Interviewer: Which surface of streptogramin A acetyltransferase, a bacterial enzyme that inactivates streptogramin A antibiotics, does this nanobody cover? Here are the sequences we start from.

Target: MAVFLVRMNGLIKKIFKKKEIKEVTTEPPFFTKDVYNNLPYIIGDYTYGKPIVLHWGEKANLYIGKFCSIADNVTIFLGGNHRTDWVSTYPFNVLTDFFPEAGEITGHPSTKGDVIIGNDVWIGHGATILSGVKIGDGAVVGAGAVVTKDVLPYEIVAGNPAKHIKMRFNEEQVSKLLDIKWWDWPVDKIKLNVFLLTSSNLENFIENHTQCNSE
Starting nanobody: QVQLVESGGGLAKPGGSLRLSCVATGTFDELLPMGWYRQAPGKDRELVAEISRGGNINYADSVKGRFTISRDDAKNAVYLQMSDLKSEDTAVYYCNILEIKRKKNGFRWTDYWGQGTRVTVSS

Here is the predicted structure of the unmutated complex.
Amino acid sequence: MAVFLVRMNGLIKKIFKKKEIKEVTTEPPFFTKDVYNNLPYIIGDYTYGKPIVLHWGEKANLYIGKFCSIADNVTIFLGGNHRTDWVSTYPFNVLTDFFPEAGEITGHPSTKGDVIIGNDVWIGHGATILSGVKIGDGAVVGAGAVVTKDVLPYEIVAGNPAKHIKMRFNEEQVSKLLDIKWWDWPVDKIKLNVFLLTSSNLENFIENHTQCNSE
Amino acid sequence: QVQLVESGGGLAKPGGSLRLSCVATGTFDELLPMGWYRQAPGKDRELVAEISRGGNINYADSVKGRFTISRDDAKNAVYLQMSDLKSEDTAVYYCNILEIKRKKNGFRWTDYWGQGTRVTVSS
């Protein structure tokens, strides 16, 4: 059988009778790691959202860190790259039922490698992430963006292809936040700090926690 | 702990060649992309070439066709063959290797950076 057929990820094949609910629900499975518990993806605690992950047997993995907010209709590609530098973009070597002459050709379709999304990343509604992209801790991907290149920590990108909009904070502040790594704290410490985490008091937050991270 | 040992830099004439090497020493879990970045005086660090665990390669447009990246996972090494060197290639070249360590509640990723090896292209 031709293997070009899109392999639906296990979430799509797990057909549930869905309620039409217009409110946000936290009923299990809510967190992304629980939604994809039978898949080989590595997903950190407290990340929520149900991105559509597409691949066709390429050897690329998906890593998503902790505390990410993934909006509806986000798509992540782990492969599917046709060769635009070959004479044809058509995948003759995948359709060997029809083109057995191509049966030993490799390298098409391809992938640019793993997709790695850090911690505390916000991915807006309808965004698309291409294979091989790394998205740094604290980054923001605008709604409908098509991310074709790596995104720096605490960078905001938007558009198709996604381009730099701004940094959330200056370089010194970003460096300190990356040293603090609040997403790796025990959950009790995070709970004790929610008022600072959900505030604009960045300098106070950094001041309170830089001593703990300088060891 | 983990250290990246870079070598192969130096002085070259326009049109010349150099081969950069980077070997990671220490204990690792998974090494994912490996690559080379460069930084010219007064400029930001920029990607030169990157090679994924699966062998997929990304080159900066300015080096496409002139540079070749490769990796040797048995040696935890990444190499950059630089040909047809130009004065604009003058920079400090940094090797970068990304490690993933799987944890019970997710993963940690660590970017390791070499200390840099200078490449000077002058007539």
């Amino acid at each position: 059988m031709a293997v070009f057929l899109v392999r639906m990820n296990g979430l799509i094949k797990k057909i549930f009778k869905k309620k039409e609910i217009k409110e946000v629900t936290t009923e299990p499975p809510f967190f992304t790691k629980d939604v994809y518990n039978n898949l080989p993806y590595i997903i950190g605690d407290y990340t929520y959202g149900k991105p559509i992950v597409l691949h066709w047997g390429e050897k690329a993995n998906l890593y998503i860190g902790k505390f990410c907010s993934i909006a509806d209709n986000v798509t992540i590609f782990l492969g599917g790259n046709h060769r635009t530098d070959w004479v044809s973009t058509y995948p003759f070597n995948v359709l060997t039922d029809f083109f057995p002459e191509a049966g030993e050709i490799t390298g098409h379709p391809s992938t640019k490698g793993d997709v790695i999304i850090g911690n505390d990343v916000w991915i807006g509604h309808g965004a698309t992430i291409l294979s091989g992209v790394k998205i740094g801790d604290g980054a923001v991907v605008g709604a409908g963006a098509v991310v074709t290149k790596d995104v720096l920590p605490y960078e905001i990108v938007a558009g198709n292809p996604a381009k730099h909009i701004k940094m959330r904070f200056n370089e010194e502040q970003v460096s300190k936040l990356l040293d603090i790594k609040w997403w790796d704290w025990p959950v009790d410490k995070i709970k004790l700090n929610v008022f600072l985490l959900t505030s604009s008091n960045l300098e106070n937050f950094i001041e309170n926690h830089t001593q703990c991270n300088s060891e | 702990q983990v250290q990246l040992v870079e070598s192969g830099g130096g002085l070259a004439k326009p049109g010349g060649s150099l081969r950069l090497s980077c070997v990671a020493t220490g204990t690792f879990d998974e090494l994912l992309p490996m690559g080379w970045y460069r930084q010219a005086p007064g400029k930001d660090r920029e990607l030169v070439a990157e090679i994924s665990r699966g062998g997929n390669i990304n080159y900066a447009d300015s080096v496409k066709g002139r540079f070749t990246i490769s990796r040797d996972d048995a040696k935890n090494a990444v190499y950059l063959q630089m040909s047809d060197l130009k004065s604009e290639d003058t920079a400090v070249y940094y090797c970068n290797i990304l490690e993933i360590k799987r944890k019970k509640n997710g993963f940690r990723w660590t970017d390791y950076w070499g200390q840099g090896t200078r490449v000077t292209v002058s007539s």

Designer: It covers a patch with a greasy middle and a charged rim. The target's Ile42, Tyr63, Ile64 and Ile116 form the middle; its Asp45, Asp114, Lys134, Asp137 and Asp184 lie around it. The binder's long CDR3 does most of the work. Phe107 sits on the greasy middle, Trp109 packs nearby and hydrogen-bonds to the target's Asp137, and Arg108 forms a salt bridge with the target's Asp184. From CDR2, Glu50 pairs with the target's Lys134. Numbers simply count along each chain, not by an antibody scheme. Structures and outcomes alike are computed, and no experiment stands behind them.

Interviewer: Trial 1 is p.Leu32Met, in CDR1. Leu32 lies against the target's Tyr63 and Ile116. What happens?

Designer: The change is predicted to be harmless, with no real gain, so the incumbent stays as it is. Met32 keeps the target's Tyr63 but swaps Ile116 for Asp114, while the binder's Ile100 picks up Ile116. One flexible, greasy side chain probably stands in well enough for another.

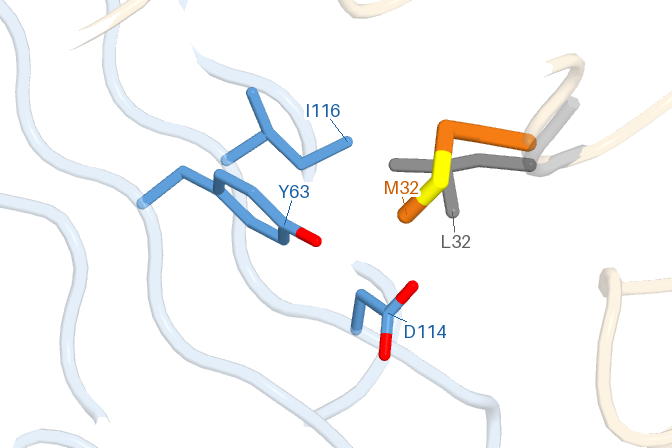
p.Leu32Met in close-up, with the old side chain in gray, the new one in orange and the target's Tyr63, Asp114 and Ile116 in blue. Each close-up shows one of several predicted models, with close polar atoms joined by dashes; the description keeps to bonds found in a majority of the models.

Interviewer: Trial 2 moves to CDR3 with p.Asn105Ile. Asn105 packs on the target's Asp45, and the two share a hydrogen bond between their backbones. How does isoleucine do?

Designer: It is expected to hurt badly, and the change is dropped. Ile105 has no reliably placed contact with the target, so both the packing and the backbone bond are gone from the model. A likely reason is that a greasy side chain is a poor neighbour for a charged aspartate.

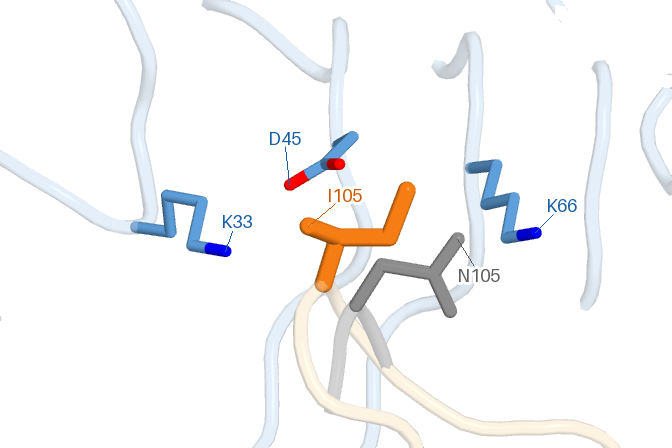
p.Asn105Ile in close-up, beside the target's Lys33, Asp45 and Lys66.

Interviewer: Trial 3 is p.Arg102Ile, also in CDR3, where Arg102 rests on the target's Ile42. Does losing the charge matter?

Designer: Predicted binding is stronger, and Ile102 joins the incumbent. The listed contact is the same before and after, the target's Ile42, so the contacts alone don't explain the gain. Greasy against greasy may suit this spot, but that is a tentative inference.

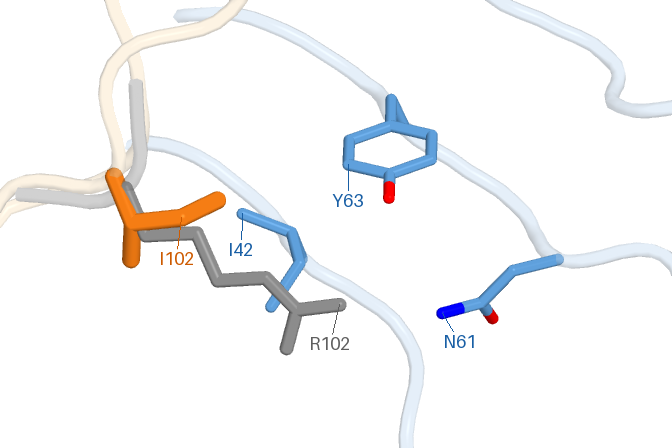
p.Arg102Ile in close-up, near the target's Ile42, Asn61 and Tyr63.

Interviewer: Trial 4 pairs p.Lys104Gly + p.Asn105Leu. Lys104 makes a hydrogen bond to the target's Lys33 through its own backbone, and Asn105 still holds the target's Asp45. What comes of it?

Designer: Together the changes are predicted to diminish binding severely, so neither is kept. Neither new residue has a dependable contact in the model. The pair can't tell us how much each contributes, though trial 2 already shows a greasy residue at 105 faring very poorly by itself. Leucine probably shares isoleucine's problem beside the target's Asp45.

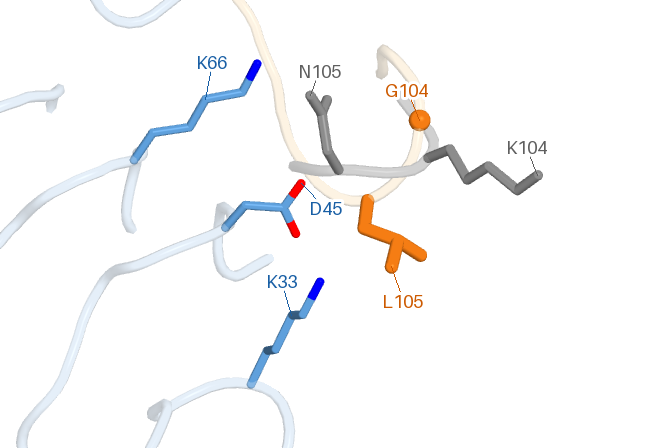
p.Lys104Gly + p.Asn105Leu in close-up, with the target's Lys33, Asp45 and Lys66.

Interviewer: In trial 5 the change is p.Ile100Phe. Ile100 sits in CDR3 against the target's Tyr63 and Ile116. Is a ring welcome there?

Designer: No, it is predicted to be very harmful, and the incumbent keeps Ile100. Phe100 loses any confident placement against the target's Tyr63 and Ile116. Both side chains are greasy, so size is the likelier culprit: the ring may be too bulky for the space.

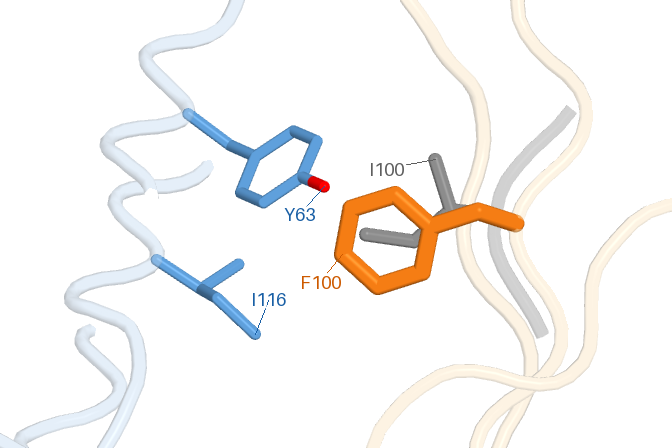
p.Ile100Phe in close-up, facing the target's Tyr63 and Ile116.

Interviewer: Trial 6 enlarges a ring with p.Phe107Trp. Phe107 packs on the target's Ile42, Tyr63, Ile64, Gly65 and Ile116. What does the larger aromatic do?

Designer: Predicted binding is far weaker, and Phe107 stays. None of its packing survives with confidence once tryptophan takes over. The new residue is still aromatic, so its extra bulk is the probable trouble.

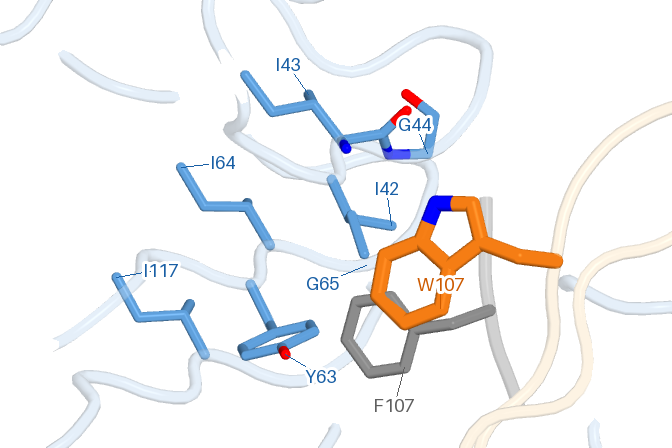
p.Phe107Trp in close-up, among the target's Ile42, Ile43, Gly44, Tyr63, Ile64, Gly65 and Ile117.

Interviewer: Trial 7 combines p.Asp29Glu + p.Asp111Thr, one in CDR1 and one in CDR3. Neither aspartate has a steady contact with the target. Does anything change?

Designer: Yes, the pair is predicted to boost binding, and both changes are carried forward. The new residues don't touch the target steadily either, so the contacts offer no explanation. Nor can the credit be divided between them.

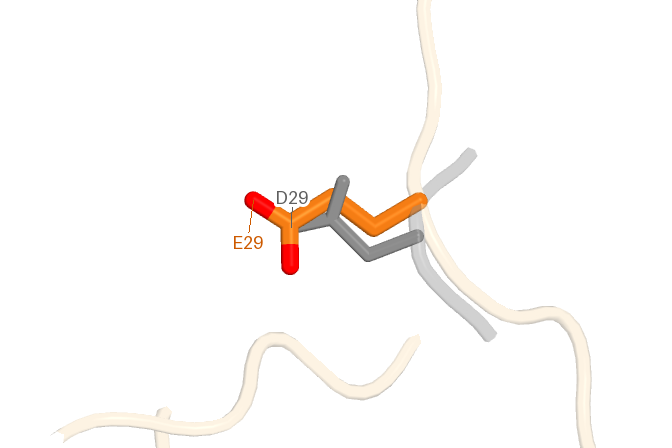
p.Asp29Glu + p.Asp111Thr, with the close-up on position 29, where no target residue is near enough to be drawn.

Interviewer: Trial 8 is p.Gly106Thr. Gly106, in CDR3, only grazes the target's Lys33, Ile42, Ile43 and Gly44. What happens when it gains a side chain?

Designer: The change is expected to hurt, plainly though not drastically, and the incumbent keeps its glycine. Thr106 does pack on the target's Lys66. In exchange, the binder's Asn105 loses its backbone bond and packing with the target's Asp45, and Trp109 stops packing on the target's Asp137. The added bulk probably unsettles the neighbours.

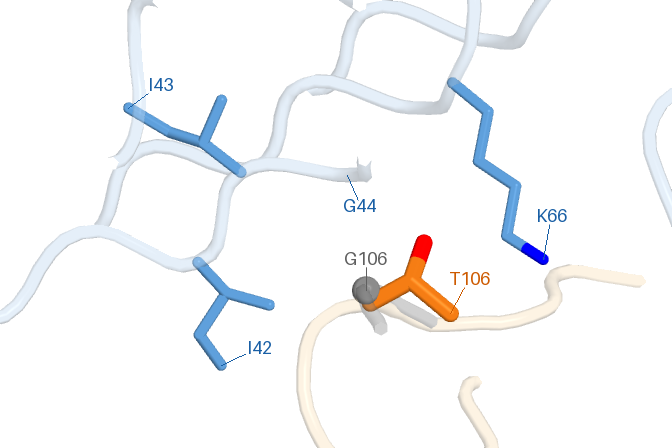
p.Gly106Thr in close-up, with the target's Ile42, Ile43, Gly44 and Lys66.

Interviewer: Trial 9 is p.Arg108Ile, which removes the partner of the target's Asp184. How costly is that?

Designer: Predicted binding hardly moves, so the change looks harmless and isn't adopted. The salt bridge and the packing on the target's Asp184 both vanish, and Ile108 finds no steady replacement. In this model, the bridge probably adds little.

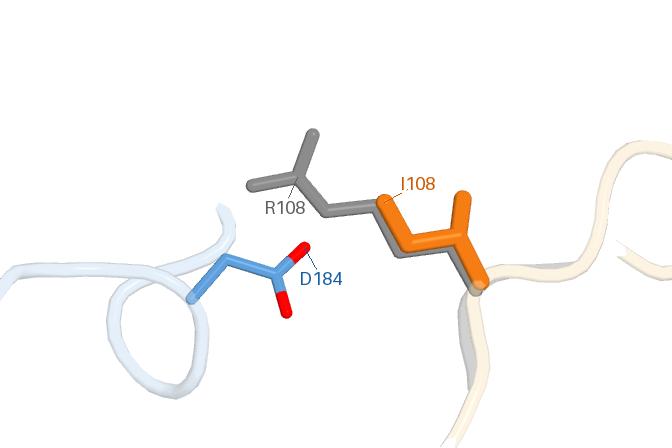
p.Arg108Ile in close-up, beside the target's Asp184.

Interviewer: Trial 10 tries p.Arg108Thr at the same place, against the same incumbent. Does a small polar residue differ?

Designer: Not noticeably: it too is predicted to be harmless, and Arg108 remains. Thr108 just skims the target's Asp184, with no salt bridge. That fits the inference that the charge pair counts for little here.

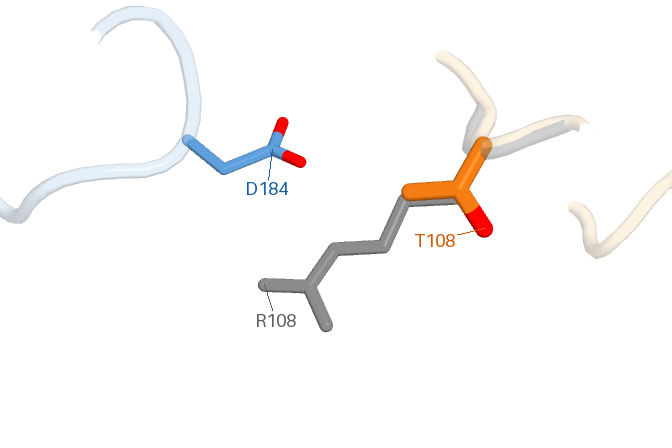
p.Arg108Thr in close-up, beside the target's Asp184.

Interviewer: Trial 11 returns to the greasy middle with p.Phe107Arg. What does a long, charged side chain do there?

Designer: It is predicted to be severely harmful and is rejected. Arg107 has no trustworthy contact where Phe107 packs on the target's Ile42, Tyr63, Ile64, Gly65 and Ile116. A positive charge is likely a poor fit for such greasy surroundings.

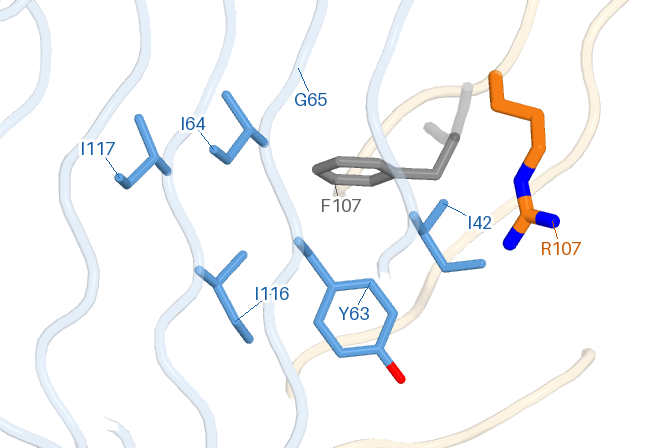
p.Phe107Arg in close-up, laid onto the earlier design's pose, with the target's Ile42, Tyr63, Ile64, Gly65, Ile116 and Ile117.

Interviewer: Trial 12 is p.Gly54Ala, in CDR2, where Gly54 has no steady contact with the target. Can one methyl group matter?

Designer: The change is predicted to be helpful, and Ala54 enters the incumbent. It now packs on the target's Lys59, although the binder's Ile100 gives up its contact with the target's Ile116. The small new contact probably outweighs that loss.

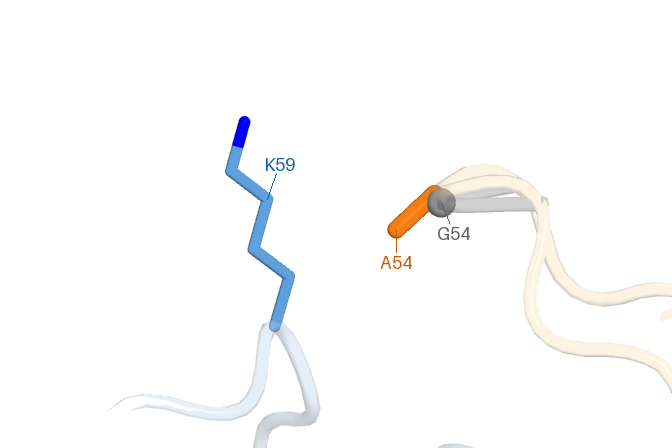
p.Gly54Ala in close-up, next to the target's Lys59.

Interviewer: Trial 13 is p.Arg53Lys, next door in CDR2. Arg53 bridges the target's Asp114 in the starting design, but has no steady contact in the incumbent. Does lysine alter anything?

Designer: Predicted binding stays about level, and Arg53 is retained. Lys53 has no steady contact either. Both side chains carry a positive charge, so a near-neutral swap is unsurprising.

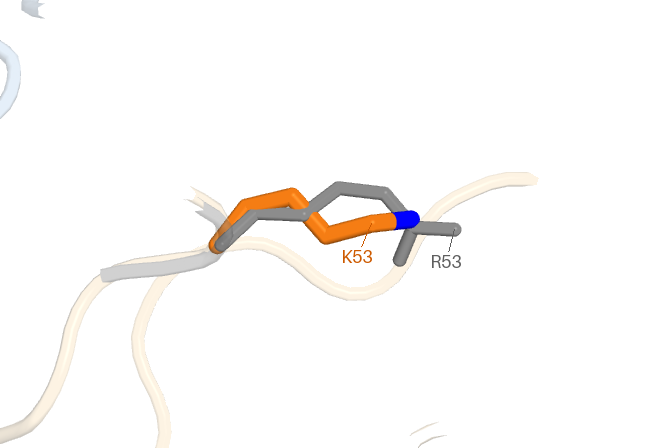
p.Arg53Lys in close-up, with no target residue near enough to be drawn.

Interviewer: Trial 14 puts a negative charge at the glycine: p.Gly106Asp. The target's Lys66 is close by. Is that a good match?

Designer: On balance it is not: the change is expected to hurt a great deal, and Gly106 stays. Asp106 does form a salt bridge with the target's Lys66, but it also sits near the like-charged Asp184 of the target. Meanwhile the binder's Trp109 loses its hydrogen bond to the target's Asp137. The new bridge probably can't make up for that disturbance and repulsion.

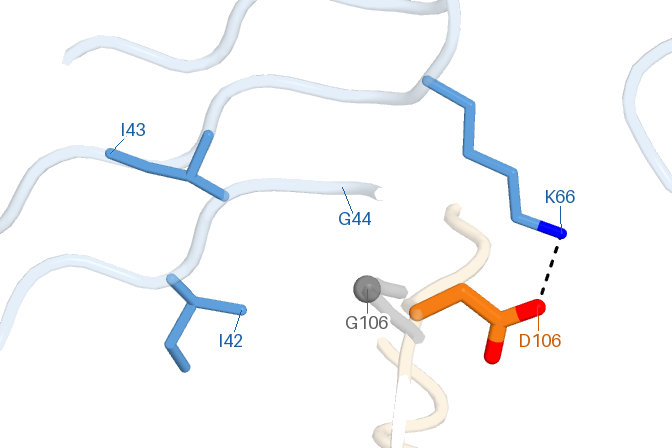
p.Gly106Asp in close-up, with the target's Ile42, Ile43, Gly44 and Lys66.

Interviewer: Trial 15 is p.Ile102Arg, which restores the starting residue in the present incumbent. Does it undo the gain of trial 3?

Designer: Surprisingly, no: the reversal is predicted to be harmless, and Ile102 stays only because nothing improves. Arg102 packs on the target's Ile42 just as Ile102 does, while the binder's Asn105 loses its packing on the target's Lys66. The advantage of isoleucine may therefore depend on the rest of the design; the contacts don't settle why.

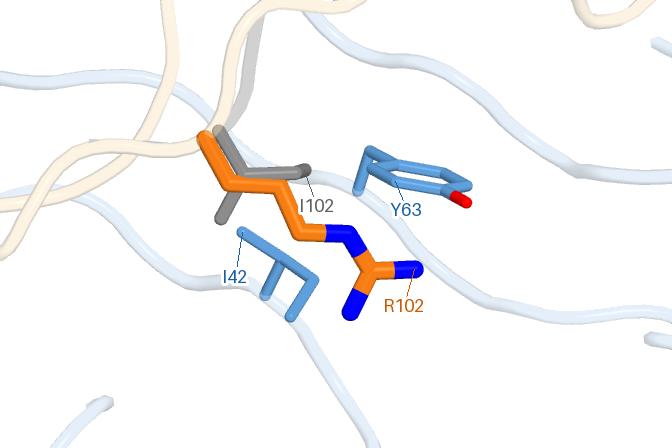
p.Ile102Arg in close-up, near the target's Ile42 and Tyr63.

Interviewer: Which design comes out on top, then?

Designer: The incumbent from trial 12, which carries p.Asp29Glu + p.Gly54Ala + p.Arg102Ile + p.Asp111Thr. Its predicted binding is far stronger than that of the starting design.

Best design: QVQLVESGGGLAKPGGSLRLSCVATGTFEELLPMGWYRQAPGKDRELVAEISRAGNINYADSVKGRFTISRDDAKNAVYLQMSDLKSEDTAVYYCNILEIKIKKNGFRWTTYWGQGTRVTVSS

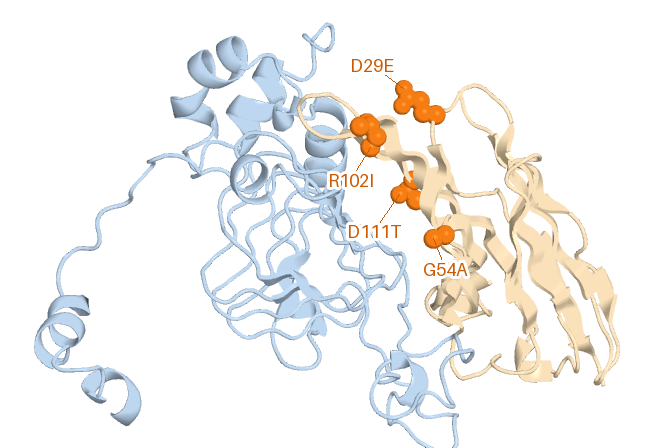
The whole complex of the best design, with the target in pale blue, the binder in pale orange and the side chains that differ from the start as orange spheres.

Interviewer: What does this target want from a binder?

Designer: The predictions favor a CDR3 that fills the greasy middle without crowding it. Position 107 wants phenylalanine against the target's Ile42, Tyr63, Ile64 and Ile116; larger tryptophan and charged arginine both fare very poorly. Position 100 suits isoleucine, and a phenylalanine there is best avoided.

Beside the target's Asp45, asparagine at 105 is favored over greasy replacements, though leucine was seen only together with a change at 104. Position 106 should stay glycine, since either side chain tried there disturbs its neighbours, even when it gains a contact with the target's Lys66.

Elsewhere there is more freedom. Position 54 favors a small alanine near the target's Lys59. Position 32 accepts leucine or methionine, 53 accepts arginine or lysine, and 108 doesn't seem to need its salt bridge. Isoleucine at 102 helps in one setting and merely equals arginine in another. The gain from 29 and 111 belongs to the pair and remains unexplained.

Glu50, facing the target's Lys134, and Trp109, bonded to the target's Asp137, hold their places in both the first and the best design. No trial changes either one, so keeping them is a sensible default rather than a tested lesson.